A nanobody against large ribosomal subunit protein bL21

Target, bacterial large ribosomal subunit protein bL21: MYAIIEAGGKQYKVSKDSVIDVEKLGCGPKDEITFDNVLLVANDNEVKIGAPFVLGAKVLAAVTRNFKGRKVLAFKFRRRKSSKSKKGHRQQLSRVKIKEIVLG

Starting nanobody (numbered sequentially, like the target): QVQLQESGGGLVQAGGSLRLSCAASGRIFGIWLMGWYRQAPGKERELVATINYDRIKKYADSVRGRFTIARDNAKNTVYLQMNSLNPEDTAVYYCNAVRDTEDGDEDDHYWGQGTQVTVSS

Predicted starting complex, target first:
């Protein structure tokens, strides 16, 4: 069984135990989170396709770690001052492990 | 710099529903996380739910399955739909917003004044 979920304009194909990186969540390791934007759920016998979302479907995941990537986004929109204080401007990410795909 | 206005609290019977709203105004650019906390008399404030800009959600175990958080990014508003309320949900509910700072220092946290929810048995 797998699902296609949407977050932040990206689609992820996930099954139990899949690992994906998403935008920061404001919570720590072992915390459970929920994806409600489920576009599709498929198993061996059938495929449920959302219009645009599969009603009642959700994907549960647990945060495994939080970390910083490298990204310098706002310098075109900000004064030079922001670019000089730079090291706090890295993209913050959360790594999550899929626990369960729930059908409604 | 960021002002949060809660609404939707009140008195409701056990088993009933309420929907809280929180609108953000002021320097709202950079808000990446919004959520709800609650504080019952004599207890510490506790997390109820959060939602990030990409609509990924976290719930406290005590409200999972009964409460739903949502946000409207165009209106800078977060909602908390509270179903199947019981007297233990009685508390002041506070809206919270977390904003990135321009210099990449610590995030700024903003709080509303709170809205009372009372669930009678």

Every structure and binding effect described here is a computational prediction, not a measurement.

Step 1. The CDR3 mutation G104Y left predicted binding about where it was. Gly104 had no consistent contact with the target, whereas the tyrosine lay against target His89. Pairing two rings can be useful, but this added contact brought no evident benefit, and the starting design remained the incumbent.

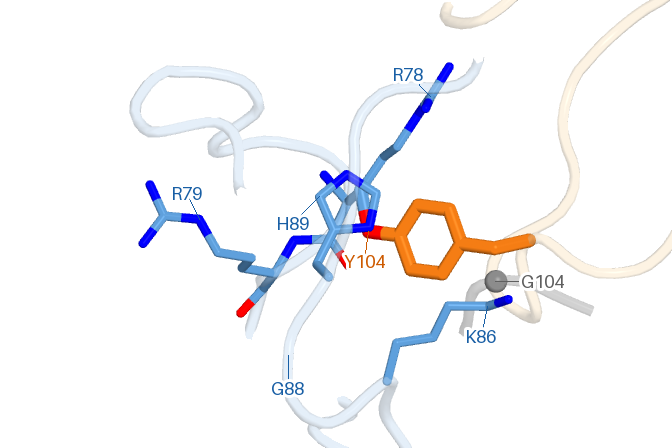
G104Y near target Arg78, Arg79, Lys86 and His89, with the old side chain in gray, the new one in orange and target residues in blue. Only one of the repeated predictions is pictured each time, with dashes for its possible hydrogen bonds; the description keeps to bonds found in a majority of the models.

Step 2. With L33F/D54L/D100V in place, predicted binding fell sharply. In the incumbent, Leu33 of CDR1 grazed target Leu25 and Gly26, Asp54 of CDR2 sat against target Gly8 and Glu23, and Asp100 of CDR3 formed a salt bridge with target Lys24. The variant could not be placed reliably on the target. Valine cannot keep that salt bridge, but with two acids removed and a ring added at once, the loss could not be pinned on one mutation.

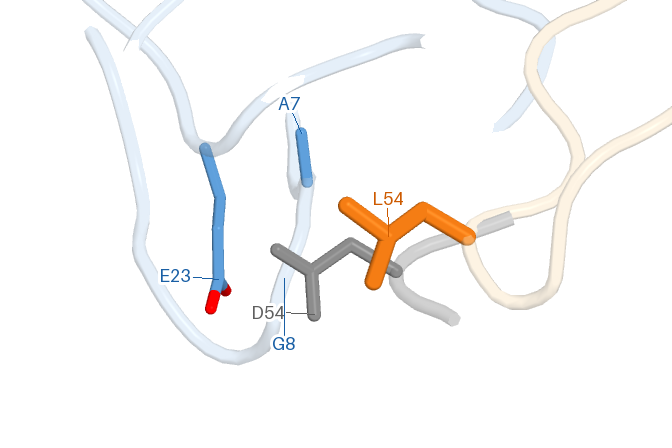
D54L beside target Ala7, Gly8 and Glu23.

Step 3. For W32E/K57N/D107Q, the computed verdict on binding was unfavorable. Trp32 of CDR1 had covered target Lys24 and Gly26, and Asp107 of CDR3 had just reached the same lysine. Lys57 of CDR2 had made a main-chain hydrogen bond with target Thr34 and a salt bridge with target Asp36. The variant gave no dependable model of the complex. Asparagine could in principle keep the main-chain bond, so the lost charge pair and aromatic surface were likelier causes, though neither was tested alone.

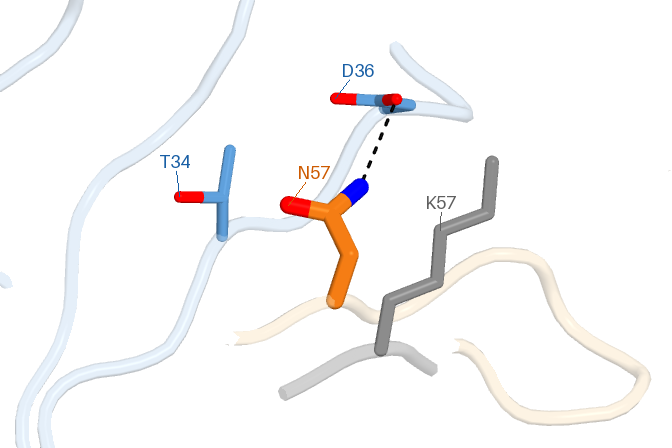
K57N with target Thr34 and Asp36.

Step 4. The N52M/K58Y/G104H variant was predicted to be a far weaker binder than the incumbent. In CDR2, Asn52 had hydrogen-bonded to the backbone of target Lys24, and Lys58 had rested on target Cys27 and Asp31; Gly104 had no regular partner. No convincing binding mode emerged. Methionine lacks the amide that made the hydrogen bond, and tyrosine removes a positive charge next to a target acid, so either could have contributed.

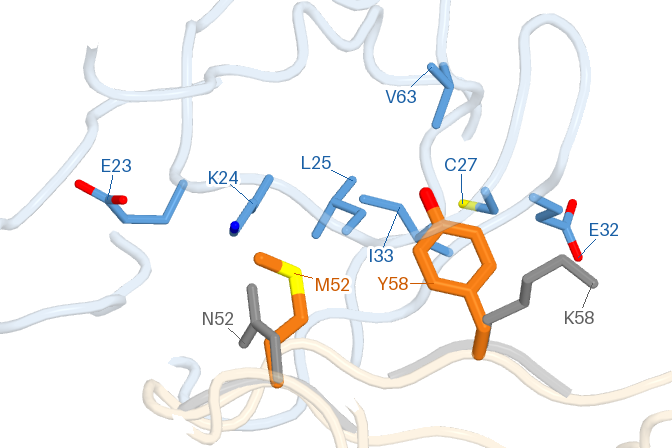
K58Y and N52M overlaid on the incumbent's pose, with target residues including Glu23, Lys24, Leu25, Cys27 and Glu32.

Step 5. In CDR2, D54Y greatly weakened predicted binding. Asp54 had fitted against target Gly8 and Glu23, and with tyrosine there the nanobody had no well-defined position on the target. The ring may have been too large for a site so close to the target's backbone, but the mutation also removed a charge, and the two effects could not be separated.

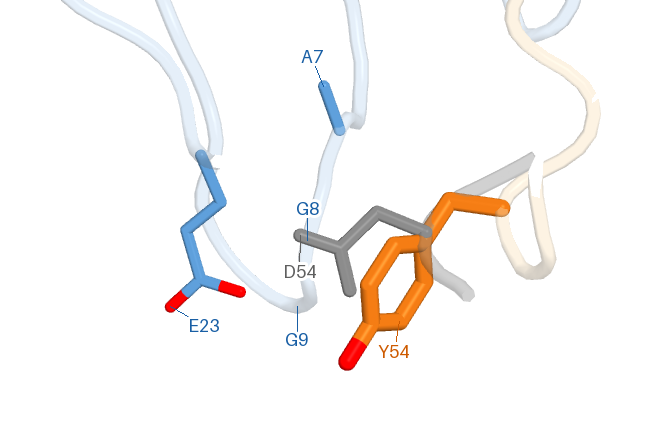
D54Y next to target Ala7, Gly8, Gly9 and Glu23.

Step 6. With D54N alone, computed binding dropped steeply. Asparagine is nearly the same size as the aspartate that lay on target Gly8 and Glu23, yet no reliable complex was obtained. Bulk alone therefore could not account for the sensitivity of this position, and the carboxylate itself seemed to matter. The contacts did not explain why, since Asp54 made no salt bridge and its target neighbor Glu23 was also acidic.

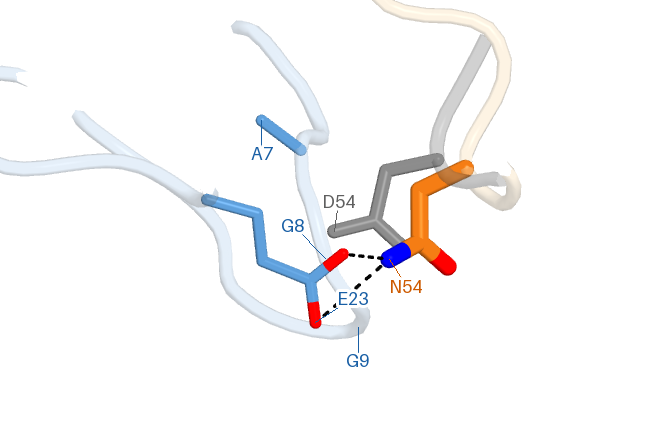
D54N with target Ala7, Gly8, Gly9 and Glu23.

Step 7. The prediction for D54N/D100P was strongly unfavorable. Besides altering the residue against target Gly8 and Glu23, this pair removed the acid that bridged to target Lys24 and put a backbone-restricting proline into CDR3. The binding geometry became uncertain. Because D54N had been enough to do that by itself, the result said little about the proline.

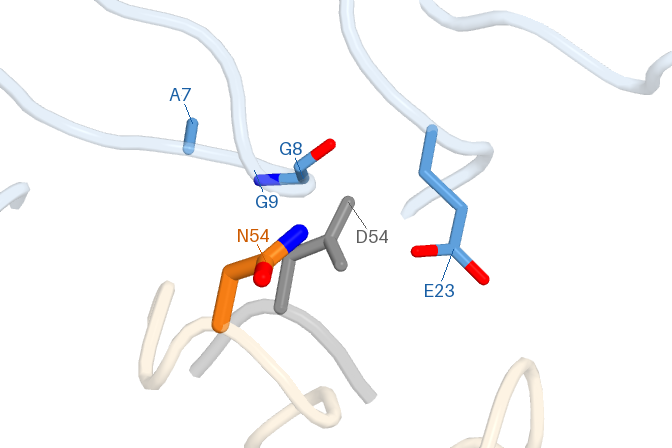
The D54N site of the double mutant, with target Ala7, Gly8, Gly9 and Glu23.

Step 8. The I56N variant was modelled as a much weaker binder than the incumbent. Ile56 of CDR2 had nestled among target Ala7, Val22, Leu25, Ile33 and Phe35, a hydrophobic patch built mostly from strand residues. With asparagine, the nanobody found no settled placement. An amide buried there would give up water without finding polar side chains to pair with, which probably explained the loss.

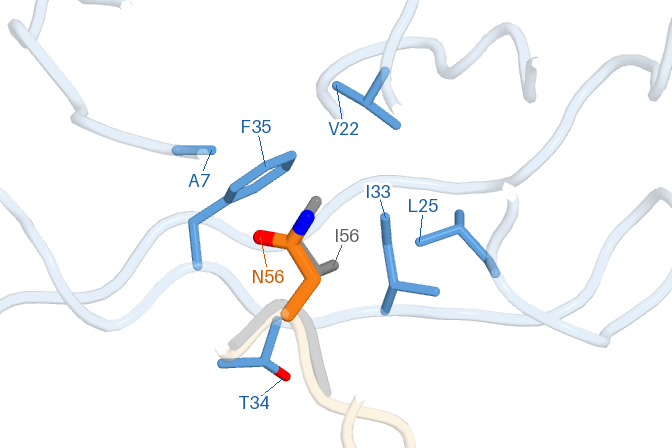
I56N overlaid on the incumbent's pose, among target Ala7, Val22, Leu25, Ile33 and Phe35.

Step 9. Across CDR1 and CDR2, F29S/D54N/K58R severely weakened predicted binding. Phe29 had made no lasting target contact, while Asp54 had met target Gly8 and Glu23, and Lys58 target Cys27 and Asp31. The new model was too uncertain to read contacts from. Once more D54N could account for the whole result, leaving its two companions unjudged.

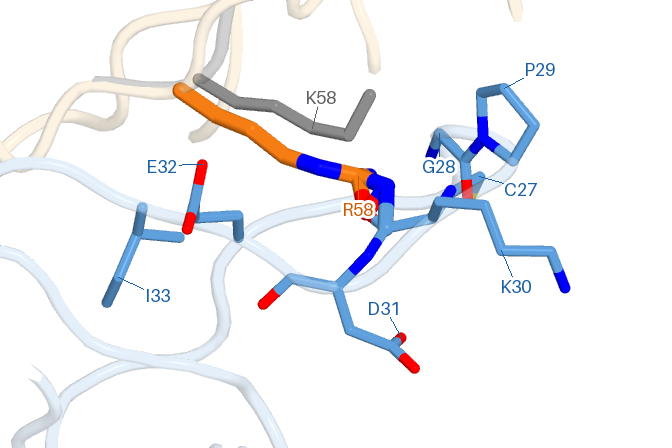
K58R alongside the target stretch from Cys27 to Ile33.

Step 10. With L33E in place, predicted binding fell a long way. Leu33 of CDR1 had only brushed target Leu25 and Gly26, yet the glutamate variant could not be positioned with confidence. So light a contact hardly explained so large an effect. A charge may have been costly beside the target's hydrophobic patch, or the leucine may have helped support the nanobody's own loops.

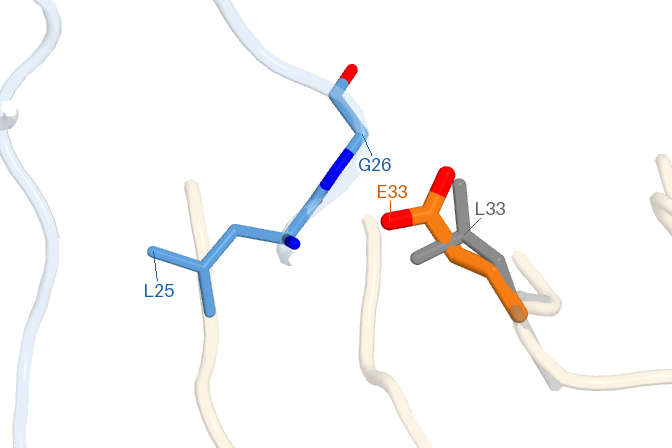
L33E overlaid on the incumbent's pose, near target Leu25 and Gly26.

Step 11. For E102K, the computed verdict on binding was favorable, and this variant became the incumbent. Neither the glutamate nor the lysine held a steady contact with the target, so no direct interaction explained the gain. Position 102 lay in a very acidic stretch of CDR3, and reversing one charge may have eased repulsion within the loop or changed its preferred shape.

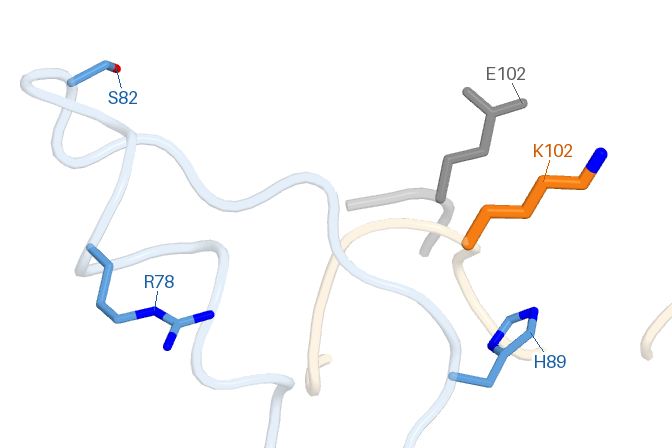
E102K with target Arg78, Ser82 and His89.

Step 12. The I28T/K58R/D100E variant was predicted to bind more strongly than the incumbent, and all three mutations were carried forward with E102K. Arg58 kept the lysine's contacts with target Cys27 and Asp31 and added a salt bridge to the latter, an interaction well suited to its broad guanidinium group. Glu100 preserved the bridge to target Lys24, and residue 28 of CDR1 had no stable target contact before or after. The nanobody also shifted on the target, and its Asp107 lost a salt bridge to Lys24 present in the preceding model. The new arginine bridge was a plausible source of the gain, but it was not isolated.

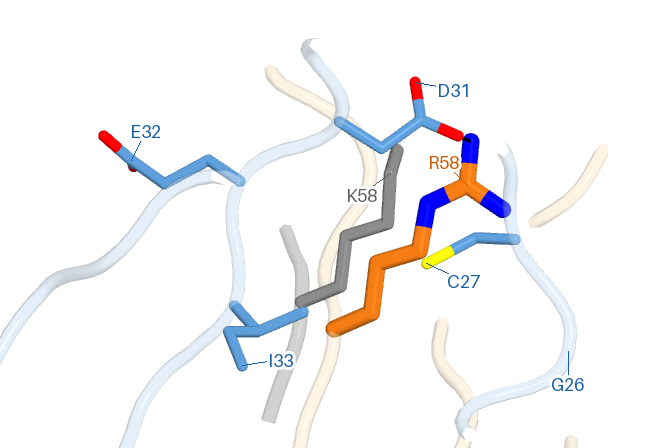
K58R with target Gly26, Cys27, Asp31, Glu32 and Ile33.

Step 13. In CDR2 and CDR3, R55K/R99Q strengthened predicted binding, and both mutations joined the incumbent. Neither position engaged the target consistently, before or after. Elsewhere, the nanobody's Asp107 regained its salt bridge with target Lys24. Removing the positive charge at 99 may have freed that acid to face the target, although such an indirect effect was conjecture and the credit could not be divided.

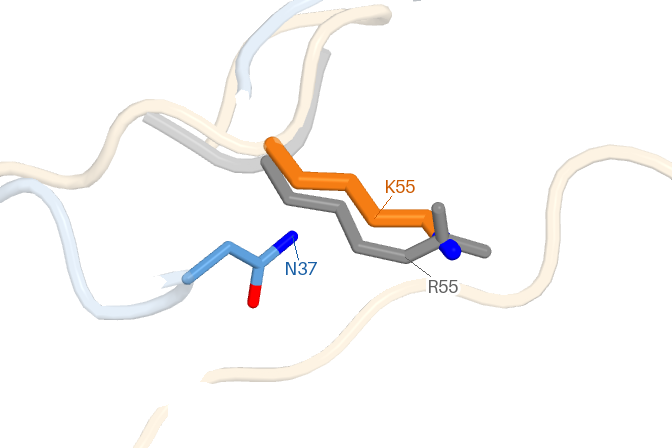
R55K near target Asn37.

Step 14. With D54N/K102E in place, modelled binding fell heavily. In the incumbent, Asp54 touched target Ala7, Gly8 and Glu23; the asparagine kept the first two and lost Glu23. The restored Glu102 only skimmed target Arg80 and Ser85. This pair combined a mutation that had been harmful alone with the reversal of one that had helped, so both probably contributed.

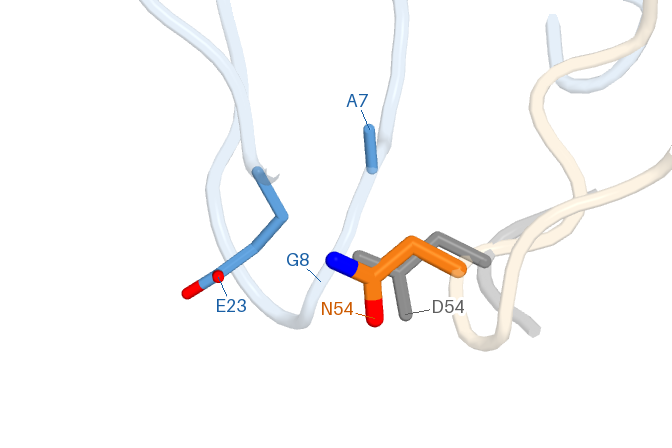
D54N beside target Ala7, Gly8 and Glu23.

Step 15. For K55L/R58Y, the binding prediction was strongly unfavorable. Tyr58 still lay on target Cys27 and Asp31 but could not make the arginine's salt bridge, and Leu55 gained only a glancing contact with target Asn37. The nanobody's Glu100 also lost its bridge to target Lys24. A new hydrogen bond from Asn52 to the backbone of target Glu23, and added packing of framework Arg64 against target Glu32, did not compensate. The lost charge pairs were a reasonable explanation, though neither mutation was tried alone.

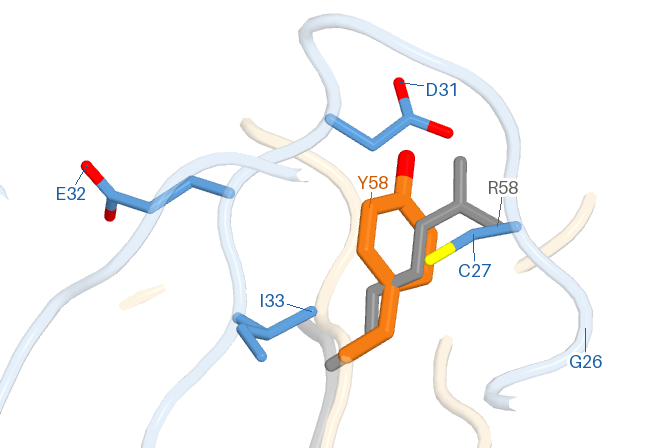
R58Y with target Gly26, Cys27, Asp31, Glu32 and Ile33.

Step 16. The D54N/R58K variant was computed to be a far weaker binder than the incumbent. It changed the aspartate against target Ala7, Gly8 and Glu23, and replaced the arginine bridging to target Asp31 with the lysine that had earlier made no such bridge. No trustworthy complex resulted. Given the history of D54N, this was not a clean comparison of lysine with arginine.

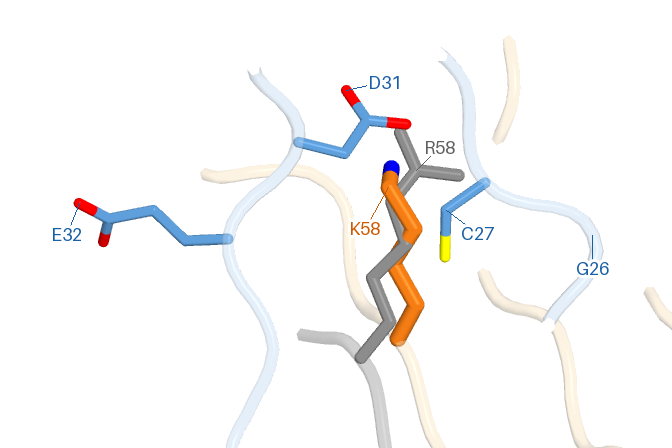
R58K near target Gly26, Cys27, Asp31 and Glu32.

Step 17. Spanning CDR2 and CDR3, N52Y/G104A/D107N greatly weakened predicted binding. The incumbent held target Lys24 by its backbone through Asn52 and by its charge through Asp107, while Gly104 by now made a backbone hydrogen bond to target Gln92. The variant's placement was unresolved. Tyrosine may have crowded the site, asparagine could not form the salt bridge, and alanine may have restricted a loop conformation open to glycine; any of these could have been responsible.

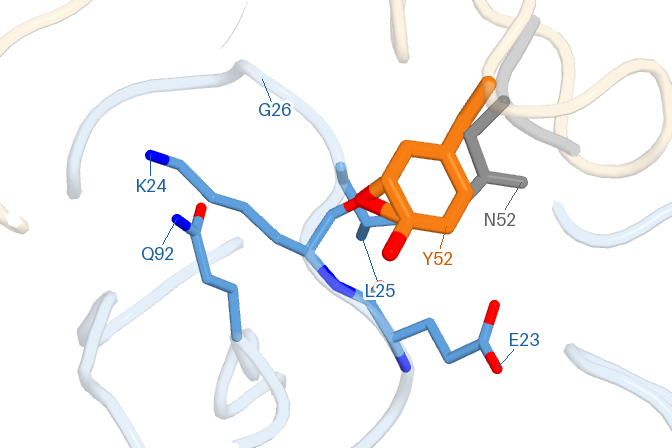
N52Y with target Glu23, Lys24, Leu25, Gly26 and Gln92.

Step 18. With L33M/N52A/I56V in place, predicted binding dropped sharply, and the incumbent was kept. The variant had no clear binding mode. Alanine could not make Asn52's hydrogen bond to the backbone of target Lys24, valine offered the target's hydrophobic patch one carbon fewer than Ile56, and methionine altered the light contact with target Leu25 and Gly26. Loss of the hydrogen bond would fit all three replacements tried at position 52, large and small, but each came with other mutations.

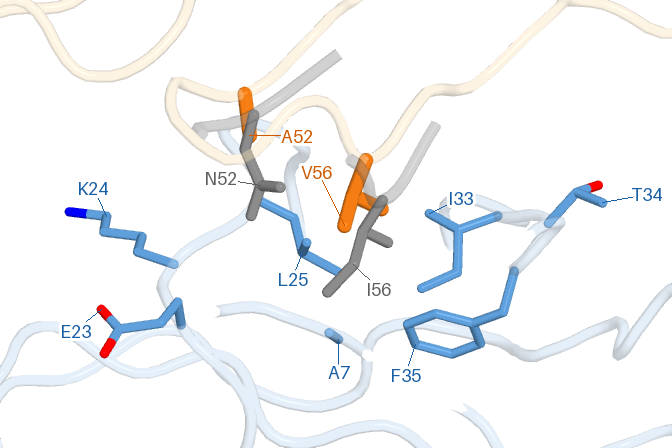
I56V and N52A with target residues including Ala7, Lys24, Leu25, Ile33 and Phe35.

The best design overall was the incumbent from step 13, which carried I28T/R55K/K58R/R99Q/D100E/E102K. It was predicted to bind far better than the starting nanobody, and its interface was modelled with confidence.

Final sequence: QVQLQESGGGLVQAGGSLRLSCAASGRTFGIWLMGWYRQAPGKERELVATINYDKIKRYADSVRGRFTIARDNAKNTVYLQMNSLNPEDTAVYYCNAVQETKDGDEDDHYWGQGTQVTVSS

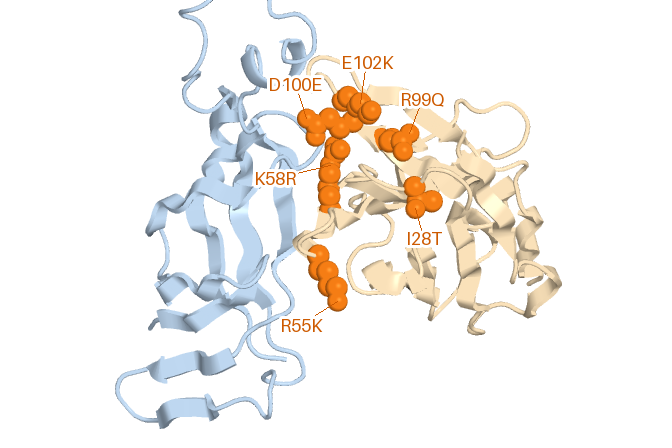
The whole final complex, with the target in pale blue, the nanobody in pale orange and the side chains that differ from the start as orange spheres.

Against this target, the predictions favored an interface carried largely by CDR2. The clearest preferences, each supported by a single mutation, were for a hydrophobic side chain at 56, where isoleucine met target Ala7, Val22, Leu25, Ile33 and Phe35; for aspartate at 54, against target Ala7, Gly8 and Glu23; and for leucine over glutamate at 33 in CDR1.

Around that core, the models favored complementary polar groups, although the evidence came from contacts and combined mutations. Target Lys24 was met by the amide of Asn52, the ring of Trp32 and the acids Glu100 and Asp107. Target Asp31, Glu32 and Asp36 paired with the nanobody's Arg58, Arg64 and Lys57, respectively, and the backbones of Lys57 and Gly104 hydrogen-bonded to target Thr34 and Gln92. Lysine was preferred to glutamate at 102 even without a steady contact.

The predictions argued against a polar residue at 56, an acid at 33, and every replacement tried for Asp54, even asparagine. More tentatively, they disfavored giving up Asn52 or trading the salt-bridging side chains for neutral ones.